# Predicted effects of sequence changes in a minibinder against a nitroreductase family protein

Target, a nitroreductase family protein from *Epulopiscium* sp. 'N.t. morphotype B': MEAIAAITERRSVRRFANNEVSRDLIREIVDVARFYPSWKNSQSARFYIVDDKDKKAKIATEATLGLGHNEKIISGCPALLVLTIKKGLSGTGANGEYVTSKNESWEVFDSGIAAQTFCLAAVDKGIGTVILGVFKEEVVAQICDIPDDEQVSALIALGYPEDDAKKSGVRKDVNEILFFI

Starting design, a 64-residue minibinder: MSTDLIEAIVKFVKELIAQGKTEEEIVAALKEKFGNSKYNQFYKDLAEELLSEAKGEDVYPFTL

Predicted structure:
Amino acid sequence: MEAIAAITERRSVRRFANNEVSRDLIREIVDVARFYPSWKNSQSARFYIVDDKDKKAKIATEATLGLGHNEKIISGCPALLVLTIKKGLSGTGANGEYVTSKNESWEVFDSGIAAQTFCLAAVDKGIGTVILGVFKEEVVAQICDIPDDEQVSALIALGYPEDDAKKSGVRKDVNEILFFI
Amino acid sequence: MSTDLIEAIVKFVKELIAQGKTEEEIVAALKEKFGNSKYNQFYKDLAEELLSEAKGEDVYPFTL
């Protein structure tokens, strides 16, 4: 798939077909997604795939803060990506100190790059995704045995779309968001 | 905002929905109980999310 097509055709998919997503296909997606750029090539993102139905159901019931749409998305997806970032790498200098005006928040920036790179690689393989940002991080980390030196940045539900192509969300005109200085 | 606070707010909104409260009534009750004008948009988004869930509607203010 051409890069522009992947960028413009990607949709947030919230309902999935019952088909499992093979671990080999997920490996192919991550083999592409690992090329995301990171601070000083620190490669600090980690990709934890939850395709175990009991763990996924536990996340859906315990980590979603009573938000029923998110619970339904997680319980309905064949696989859930727990995207994490290693702490203390992004935005740091030679002595491990944070050296940008964003301090530790550069970790979130790198994880956003990794998240979108994964979603674009997935659409190329016919896999739909949606990014979830409201969840109990500590509960997800406990269920998935995430190491203490990592923070859960996002949850990404993935699977084959239940329905055909979705309408794109409304986009602001280029002139509203692009400024020449 | 802590996840404990978010959970308390979600529980409270679900109780108000069970009482048949409208979105406007829910937002007003949230402002009264939990205060703080910096959360007003969050209160509105949360009320919309939980009402749409109760109605079986596809409104997703907390996903990308």

## The target site

Proteins of this family are typically flavin-dependent enzymes that reduce nitro compounds. The site used here combined greasy and basic surface. One stretch of the target ran from L65 through G66, L67, G68 and H69 to K72 and I73. Beside it lay the strand residues V130, I131 and L132, the loop that followed them as far as K136, and a separate loop carrying S12, R14 and R15.

The binder met this surface with one face of helix 1, one face of helix 3 and its C-terminal loop. On helix 1, T3, I6 and E7 lay against target L65, and E7 also formed a salt bridge with target K136. K14 reached the backbone of target G66. On helix 3, E49, S52 and E53 sat over target G68 and H69. In the loop, D58 paired with target R15, Y60 rested among target R14, H69 and I73, and the last residues, T63 and L64, ran beside target R14 and I131.

All structures and all gains or losses in binding described here were computed, not measured, and whether any of these designs truly binds is unknown.

## Helix 3 and neighbouring positions

The first variant carried L50→V on helix 3, and it came out level with the starting design in the prediction. L50 had only grazed target G66 and L67, and the shorter valine kept no lasting contact. Nearby, binder E53 exchanged its hydrogen bond to the backbone of target G68 for a salt bridge with target K72. Little was staked on L50 at this stage, which probably explains the small effect. The replacement was not kept.

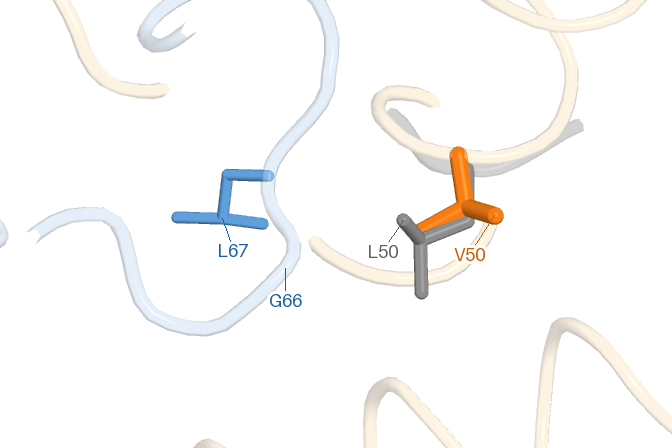
Close-up of L50→V, with the old side chain in gray, the new one in orange, and target residues G66 and L67 in blue. These views use one predicted model apiece and draw its polar contacts as dashes; the text follows the consensus of the predictions, so the two can differ.

V59→Y, in the loop after helix 3, also left predicted binding about where it was. The backbone of V59 had made a hydrogen bond to target H69, while Y59 merely brushed that residue. Binder E7 also lost its packing against target K136. Other binder residues still held H69, S52 among them, which may have cushioned the loss. The starting design remained the best so far.

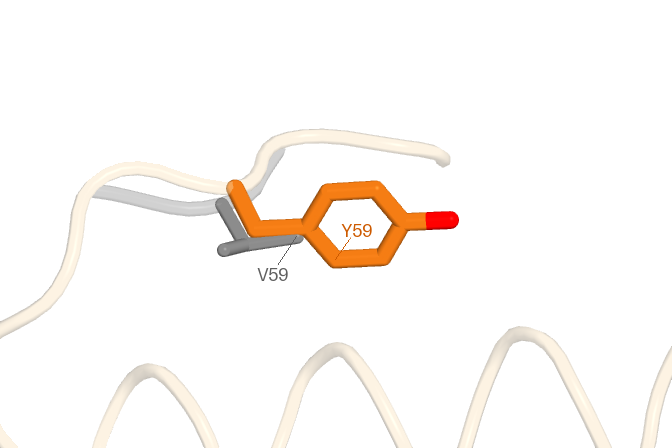
Close-up of V59→Y, with no target residue near enough to be drawn.

With E24→D on helix 2, the prediction again showed no real difference. Neither side chain had a lasting contact with the target. The replacement shortened an acidic side chain without changing its charge, at a position facing away from the site, so a neutral result was unsurprising. It was not carried forward.

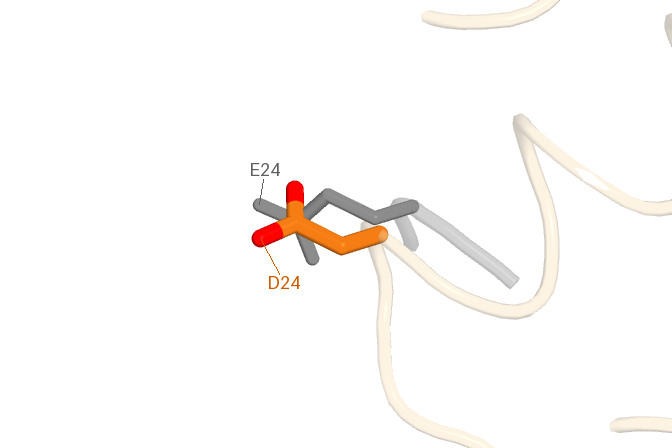
Close-up of E24→D, with no target residue near enough to be drawn.

Replacing E53 with tyrosine, on helix 3, gave a better predicted binder than the starting design. E53 had rested on target G68, with its side chain bonded to that residue's backbone. Y53 covered both G68 and H69, and its own backbone formed a hydrogen bond to H69. Binder L50 also settled against target L67. The likely reason is size: the broad aromatic ring covered more of this surface than the glutamate had. E53→Y was kept, and later variants were built on it.

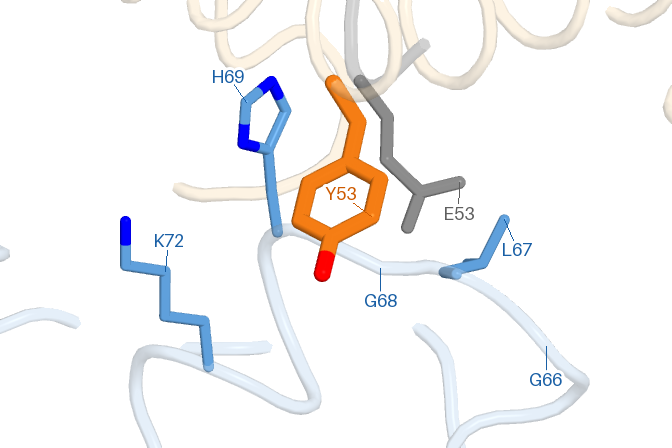
Close-up of E53→Y, with target residues G66, L67, G68, H69 and K72.

## The C-terminal end and helix 1

At the last residue of the binder, L64→F came out ahead of the best design so far in the prediction. L64 had packed against target I131 and shared a backbone hydrogen bond with it, and F64 did both as well. The backbone bond from this residue to target S12 disappeared, as did contacts made by binder K14 and E57, while binder E49 gained packing on target L67 and T63 gained a backbone bond to target R14. A larger greasy side chain against I131 plausibly outweighed what was lost. F64 joined Y53 in the best design so far.

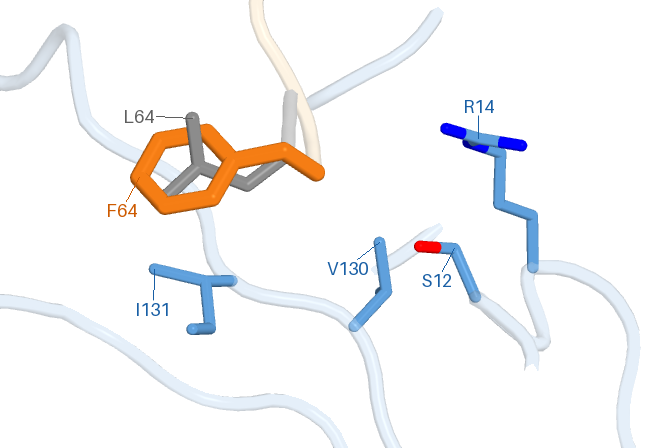
Close-up of L64→F, with target residues S12, R14, V130 and I131.

The next variant paired I6→L on helix 1 with L46→R on helix 3, and it was a far poorer predicted binder. I6 had lain against target L65, and L46 had touched target L67 lightly. The model could not place this variant on the target with any certainty, so its new contacts cannot be read. Putting a charged arginine where a greasy leucine had been may have contributed, but the pair was never separated. Both replacements were dropped.

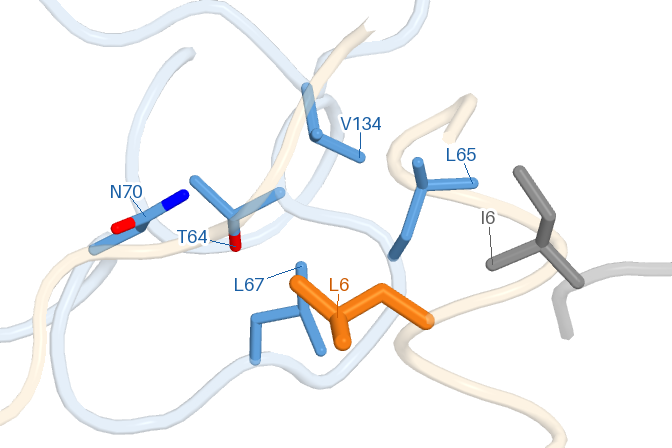
Close-up of I6→L, laid onto the earlier design's pose, with target residues T64, L65, L67, N70 and V134.

## The loop after helix 3

D58→G came out far behind the best design so far. D58 had formed a salt bridge with target R15, and glycine, having no side chain, could not replace it; G58 only skimmed target H69. New backbone hydrogen bonds from binder E57 to H69 and from F64 to target S12 did not rescue the prediction. The loss of a negative charge opposite R15 is the most direct explanation. D58 stayed.

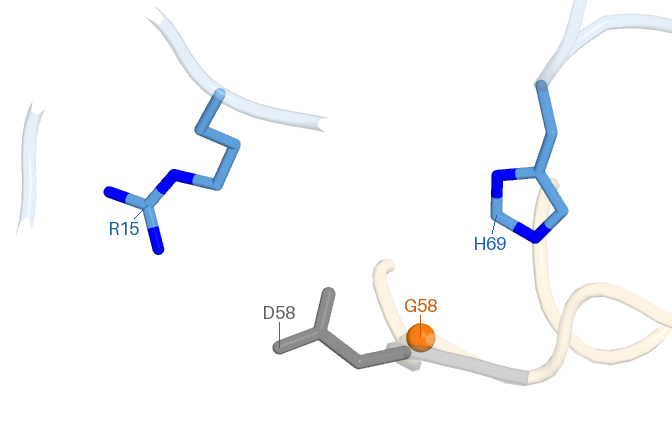
Close-up of D58→G, with target residues R15 and H69.

Y60→L, also in the loop, was another far poorer predicted binder. Y60 had lain against target R14, H69 and I73, whereas L60 kept only H69. Binder F64 picked up contacts with target L67 and G133, yet the backbone bond from V59 to H69 was lost. Leucine is greasy but smaller than tyrosine and lacks its ring, so it probably could not span the same group of residues. The tyrosine was retained.

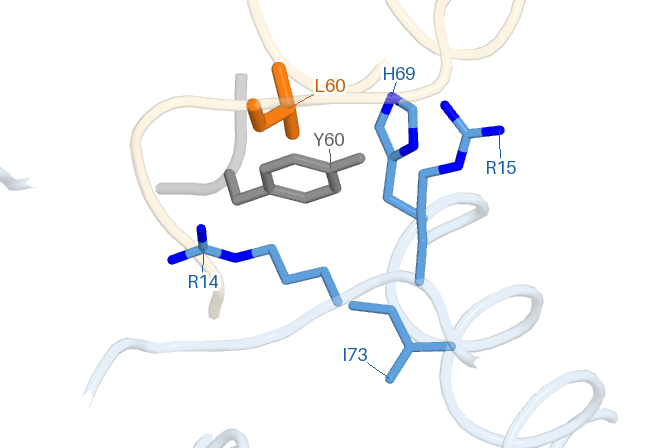
Close-up of Y60→L, with target residues R14, R15, H69 and I73.

One variant joined E7→W on helix 1 with D58→E in the loop, and its predicted binding fell far below that of the best design so far. E58 preserved the salt bridge with target R15. W7 still packed on target L65 but gave up the salt bridge with target K136 that E7 had made. Binder E49 also lost contacts with target L67 and H69. The missing charge pair at K136 is a reasonable suspect, though the two replacements were tested only together. Neither was kept.

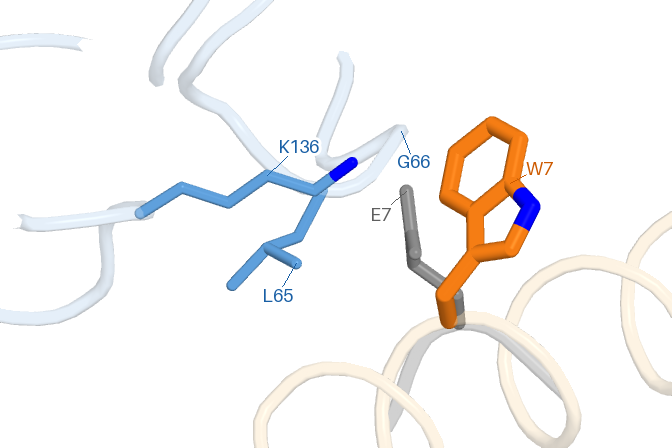
Close-up of E7→W, with target residues L65, G66 and K136.

## Both ends of the binder

T3→S on helix 1 and T63→Q in the C-terminal loop were combined next, and the result was a poorer predicted binder, though not drastically so. S3 made only slight contact where T3 had packed on target L65 and K136. Q63 still bonded to target R14 and reached target N70 as well, but the backbone bond from position 63 to R14 was gone. Binder E49 also lost its hold on target L67 and the backbone of H69. Either replacement could have been responsible, and both were set aside.

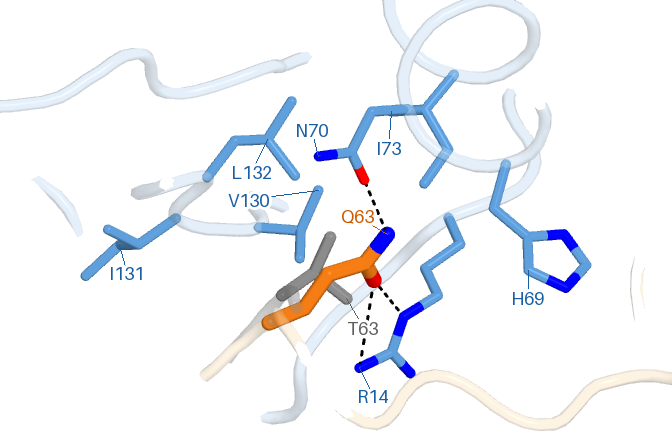
Close-up of T63→Q, with target residues R14, H69, N70, I73, V130, I131 and L132.

E57→K, in the loop, came out far behind in the prediction. Both side chains made only marginal contact with target H69, so direct contact does not explain the size of the drop. The replacement did reverse a charge near a site containing R14, R15 and K72, and repulsion is a plausible cause. Around it, binder I6 moved from target L65 to V134, and E49 lost its packing on target L67. E57 was left in place.

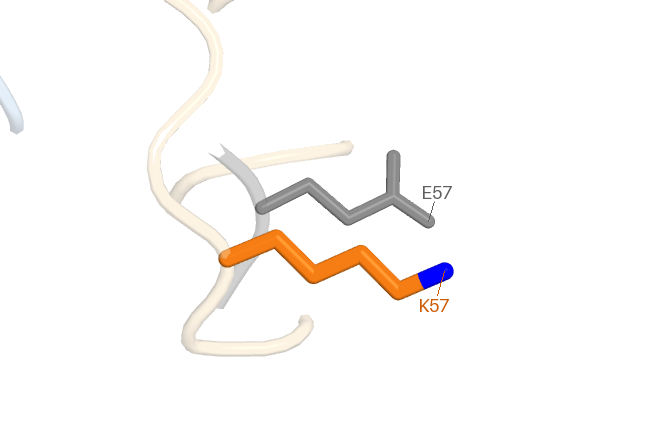
Close-up of E57→K, with no target residue near enough to be drawn.

At the C-terminus, F64→H made a far poorer predicted binder. H64 still packed on target I131, kept the backbone bond to it and added one to target S12, so the listed contacts at this position looked nearly intact. Histidine is more polar than phenylalanine, however, and probably suited greasy I131 less well. Binder T63 also lost its backbone bond to target R14. F64 remained in the best design so far.

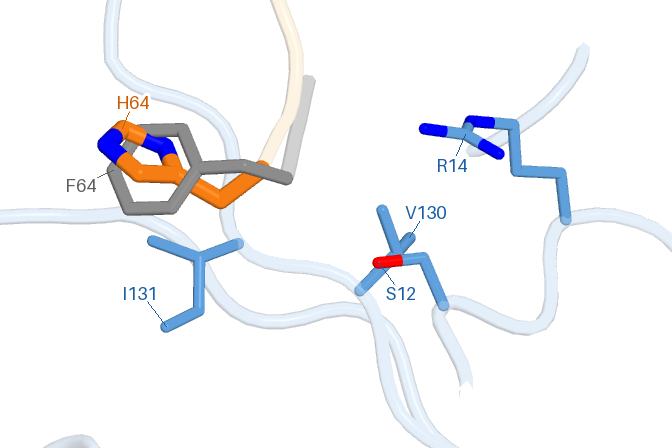
Close-up of F64→H, with target residues S12, R14, V130 and I131.

## From H69 across to K136

E49→L on helix 3, together with E57→S in the loop, gave a far poorer predicted binder. E49 had packed on target L67 and H69, and its side chain had bonded to the backbone of H69; L49 kept only the packing on H69. S57, like E57, hardly met the target. Both replacements removed a negative charge close to a partly basic surface, which may have hurt, but the pair does not show which mattered more. The best design so far was unchanged.

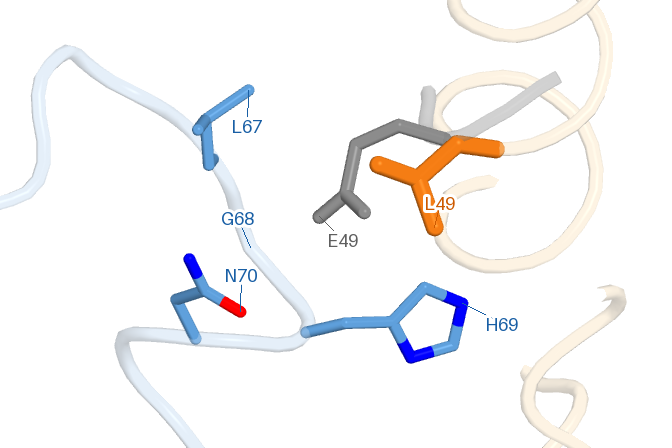
Close-up of E49→L, with target residues L67, G68, H69 and N70.

On helix 1, E7→F came out far behind. E7 had packed on target L65 and K136 and paired with the charge of K136. The model gave no trustworthy placement for the variant, so the fate of those contacts is unclear. Still, phenylalanine cannot form a salt bridge, and losing that option opposite a lysine is the likeliest reason. The glutamate stayed.

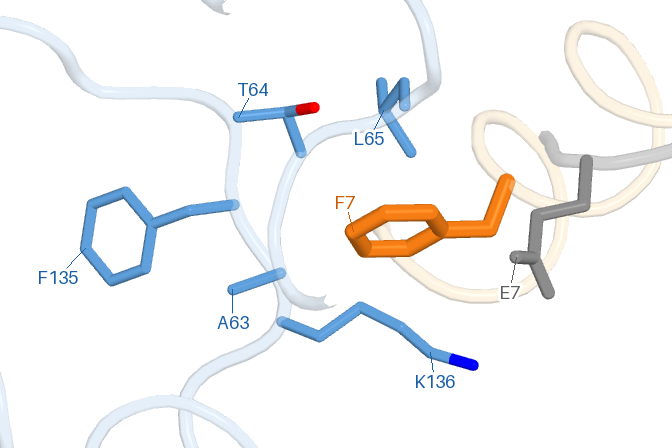
Close-up of E7→F, with target residues A63, T64, L65, F135 and K136.

T63→Q was then tested alone, and it too was a poorer predicted binder than the best design so far. The glutamine bonded to target R14 and N70 and packed on R14 and L132, but the backbone bond between position 63 and R14 was lost. Binder T3 and E49 also lost contacts. The longer side chain apparently reached more residues at the expense of the fit around it. This replacement was therefore unfavorable in the prediction even without T3→S. T63 was retained.

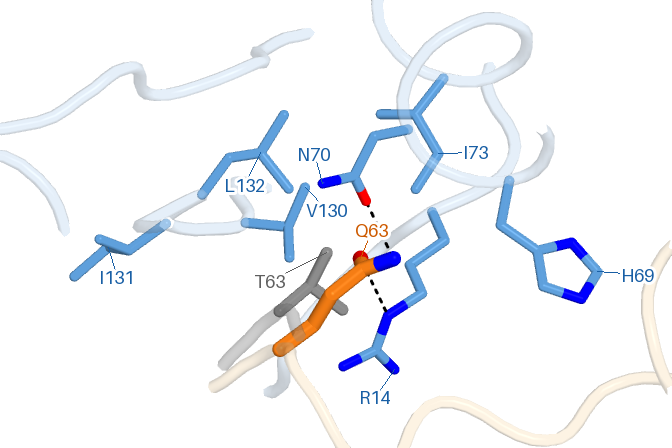
Close-up of T63→Q alone, with target residues R14, H69, N70, I73, V130, I131 and L132.

K14→H on helix 1 and E49→Q on helix 3 were tried together, and predicted binding dropped far below the best design so far. H14 kept the side-chain bond to the backbone of target G66. Q49 merely grazed target H69, and elsewhere binder Y60 lost its contact with target I73 and F62 its contact with target V134. Each replacement altered charge, and the loss of the acid at position 49 may have mattered, but the pair leaves this open. Neither was adopted.

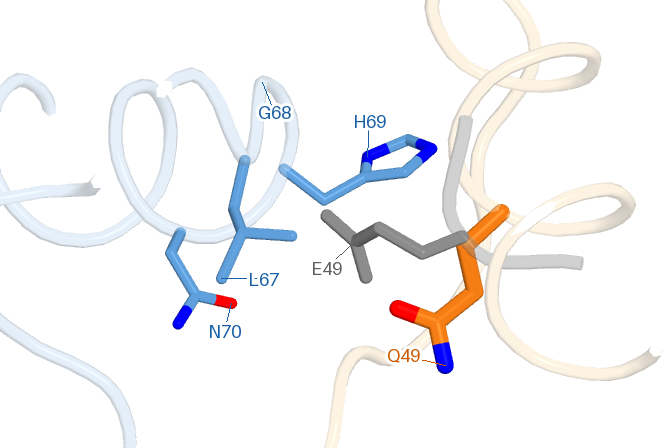
Close-up of E49→Q, with target residues L67, G68, H69 and N70.

E49→D, a single replacement on helix 3, was a better predicted binder than the best design so far. This was not what the contacts alone suggested: D49 only lightly touched target L67 and H69, and the bond from E49 to the backbone of H69 was lost. Aspartate did keep the negative charge in a shorter side chain, which may have suited the crowded surface, but the contacts do not account for the gain. D49 was carried forward.

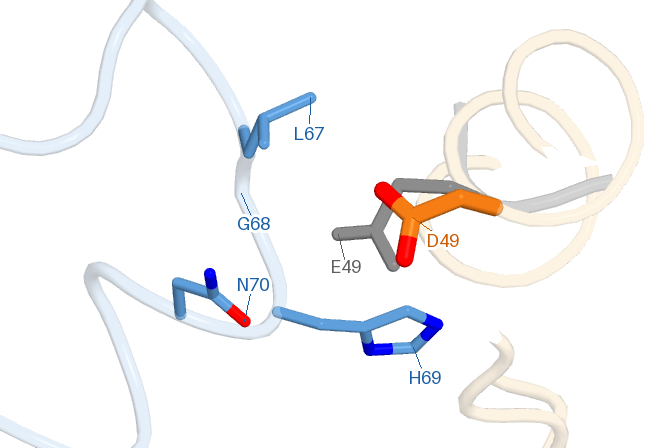
Close-up of E49→D, with target residues L67, G68, H69 and N70.

## Loop positions N36 and P61

The variant with N36→D and P61→L came out ahead in the prediction and became the best design so far. None of the old or new side chains had a lasting contact with the target. The changes appeared around them: binder Y53 extended its packing to target K72, E57 regained a backbone bond to target H69, and F62 reached target L67, while T3 let go of target K136. Losing the rigid proline may have let the loop settle differently, but the replacements were not separated, and credit cannot be assigned. Both were kept.

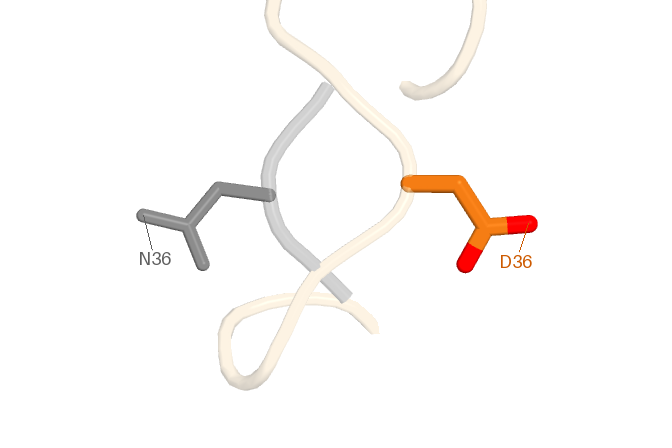
Close-up of N36→D, with the old binder laid onto the new pose and no target residue near enough to be drawn.

## The best design and what the target favors

The last variant was the best overall. It carried E53→Y, L64→F, E49→D, N36→D and P61→L, and it was a far better predicted binder than the starting design, with a confidently modelled interface.

Final design: MSTDLIEAIVKFVKELIAQGKTEEEIVAALKEKFGDSKYNQFYKDLAEDLLSYAKGEDVYLFTF

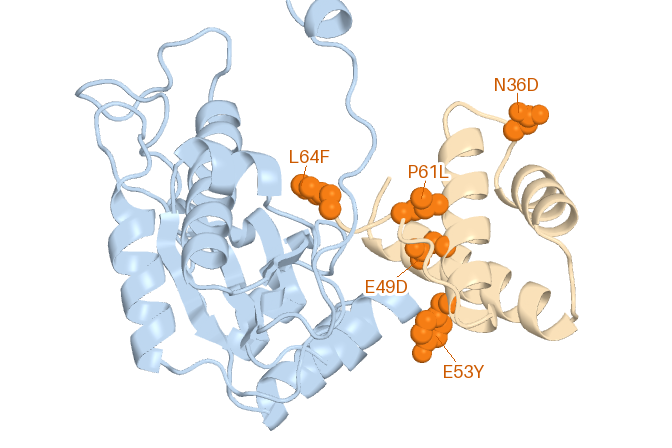
The whole final complex, with the target in pale blue, the binder in pale orange, and the side chains that differ from the starting design shown as orange spheres.

The predictions favor a binder that matches the target's basic residues with acids and its greasy surface with aromatic rings. An acid at position 7 suited K136: phenylalanine there was strongly unfavorable alone, and tryptophan was so alongside D58→E. An acid at 58 suited R15, since glycine did badly; glutamate kept the salt bridge but was never judged alone.

Aromatic side chains served best at 53, over G68 and H69, at 60, among R14, H69 and I73, and at 64, against I131. At 64 the ring also needed to be greasy, because histidine fell far behind. Threonine at 63 fitted better beside R14 and L132 than the longer glutamine.

At 49, a short acid was favored. Leucine and glutamine appeared only in poor pairs, so the case against neutral side chains there is suggestive rather than settled. At 57, a positive charge is best avoided. The gain from N36→D and P61→L belongs to the pair, and suggests that positions without direct contact can still influence how the loop meets the target.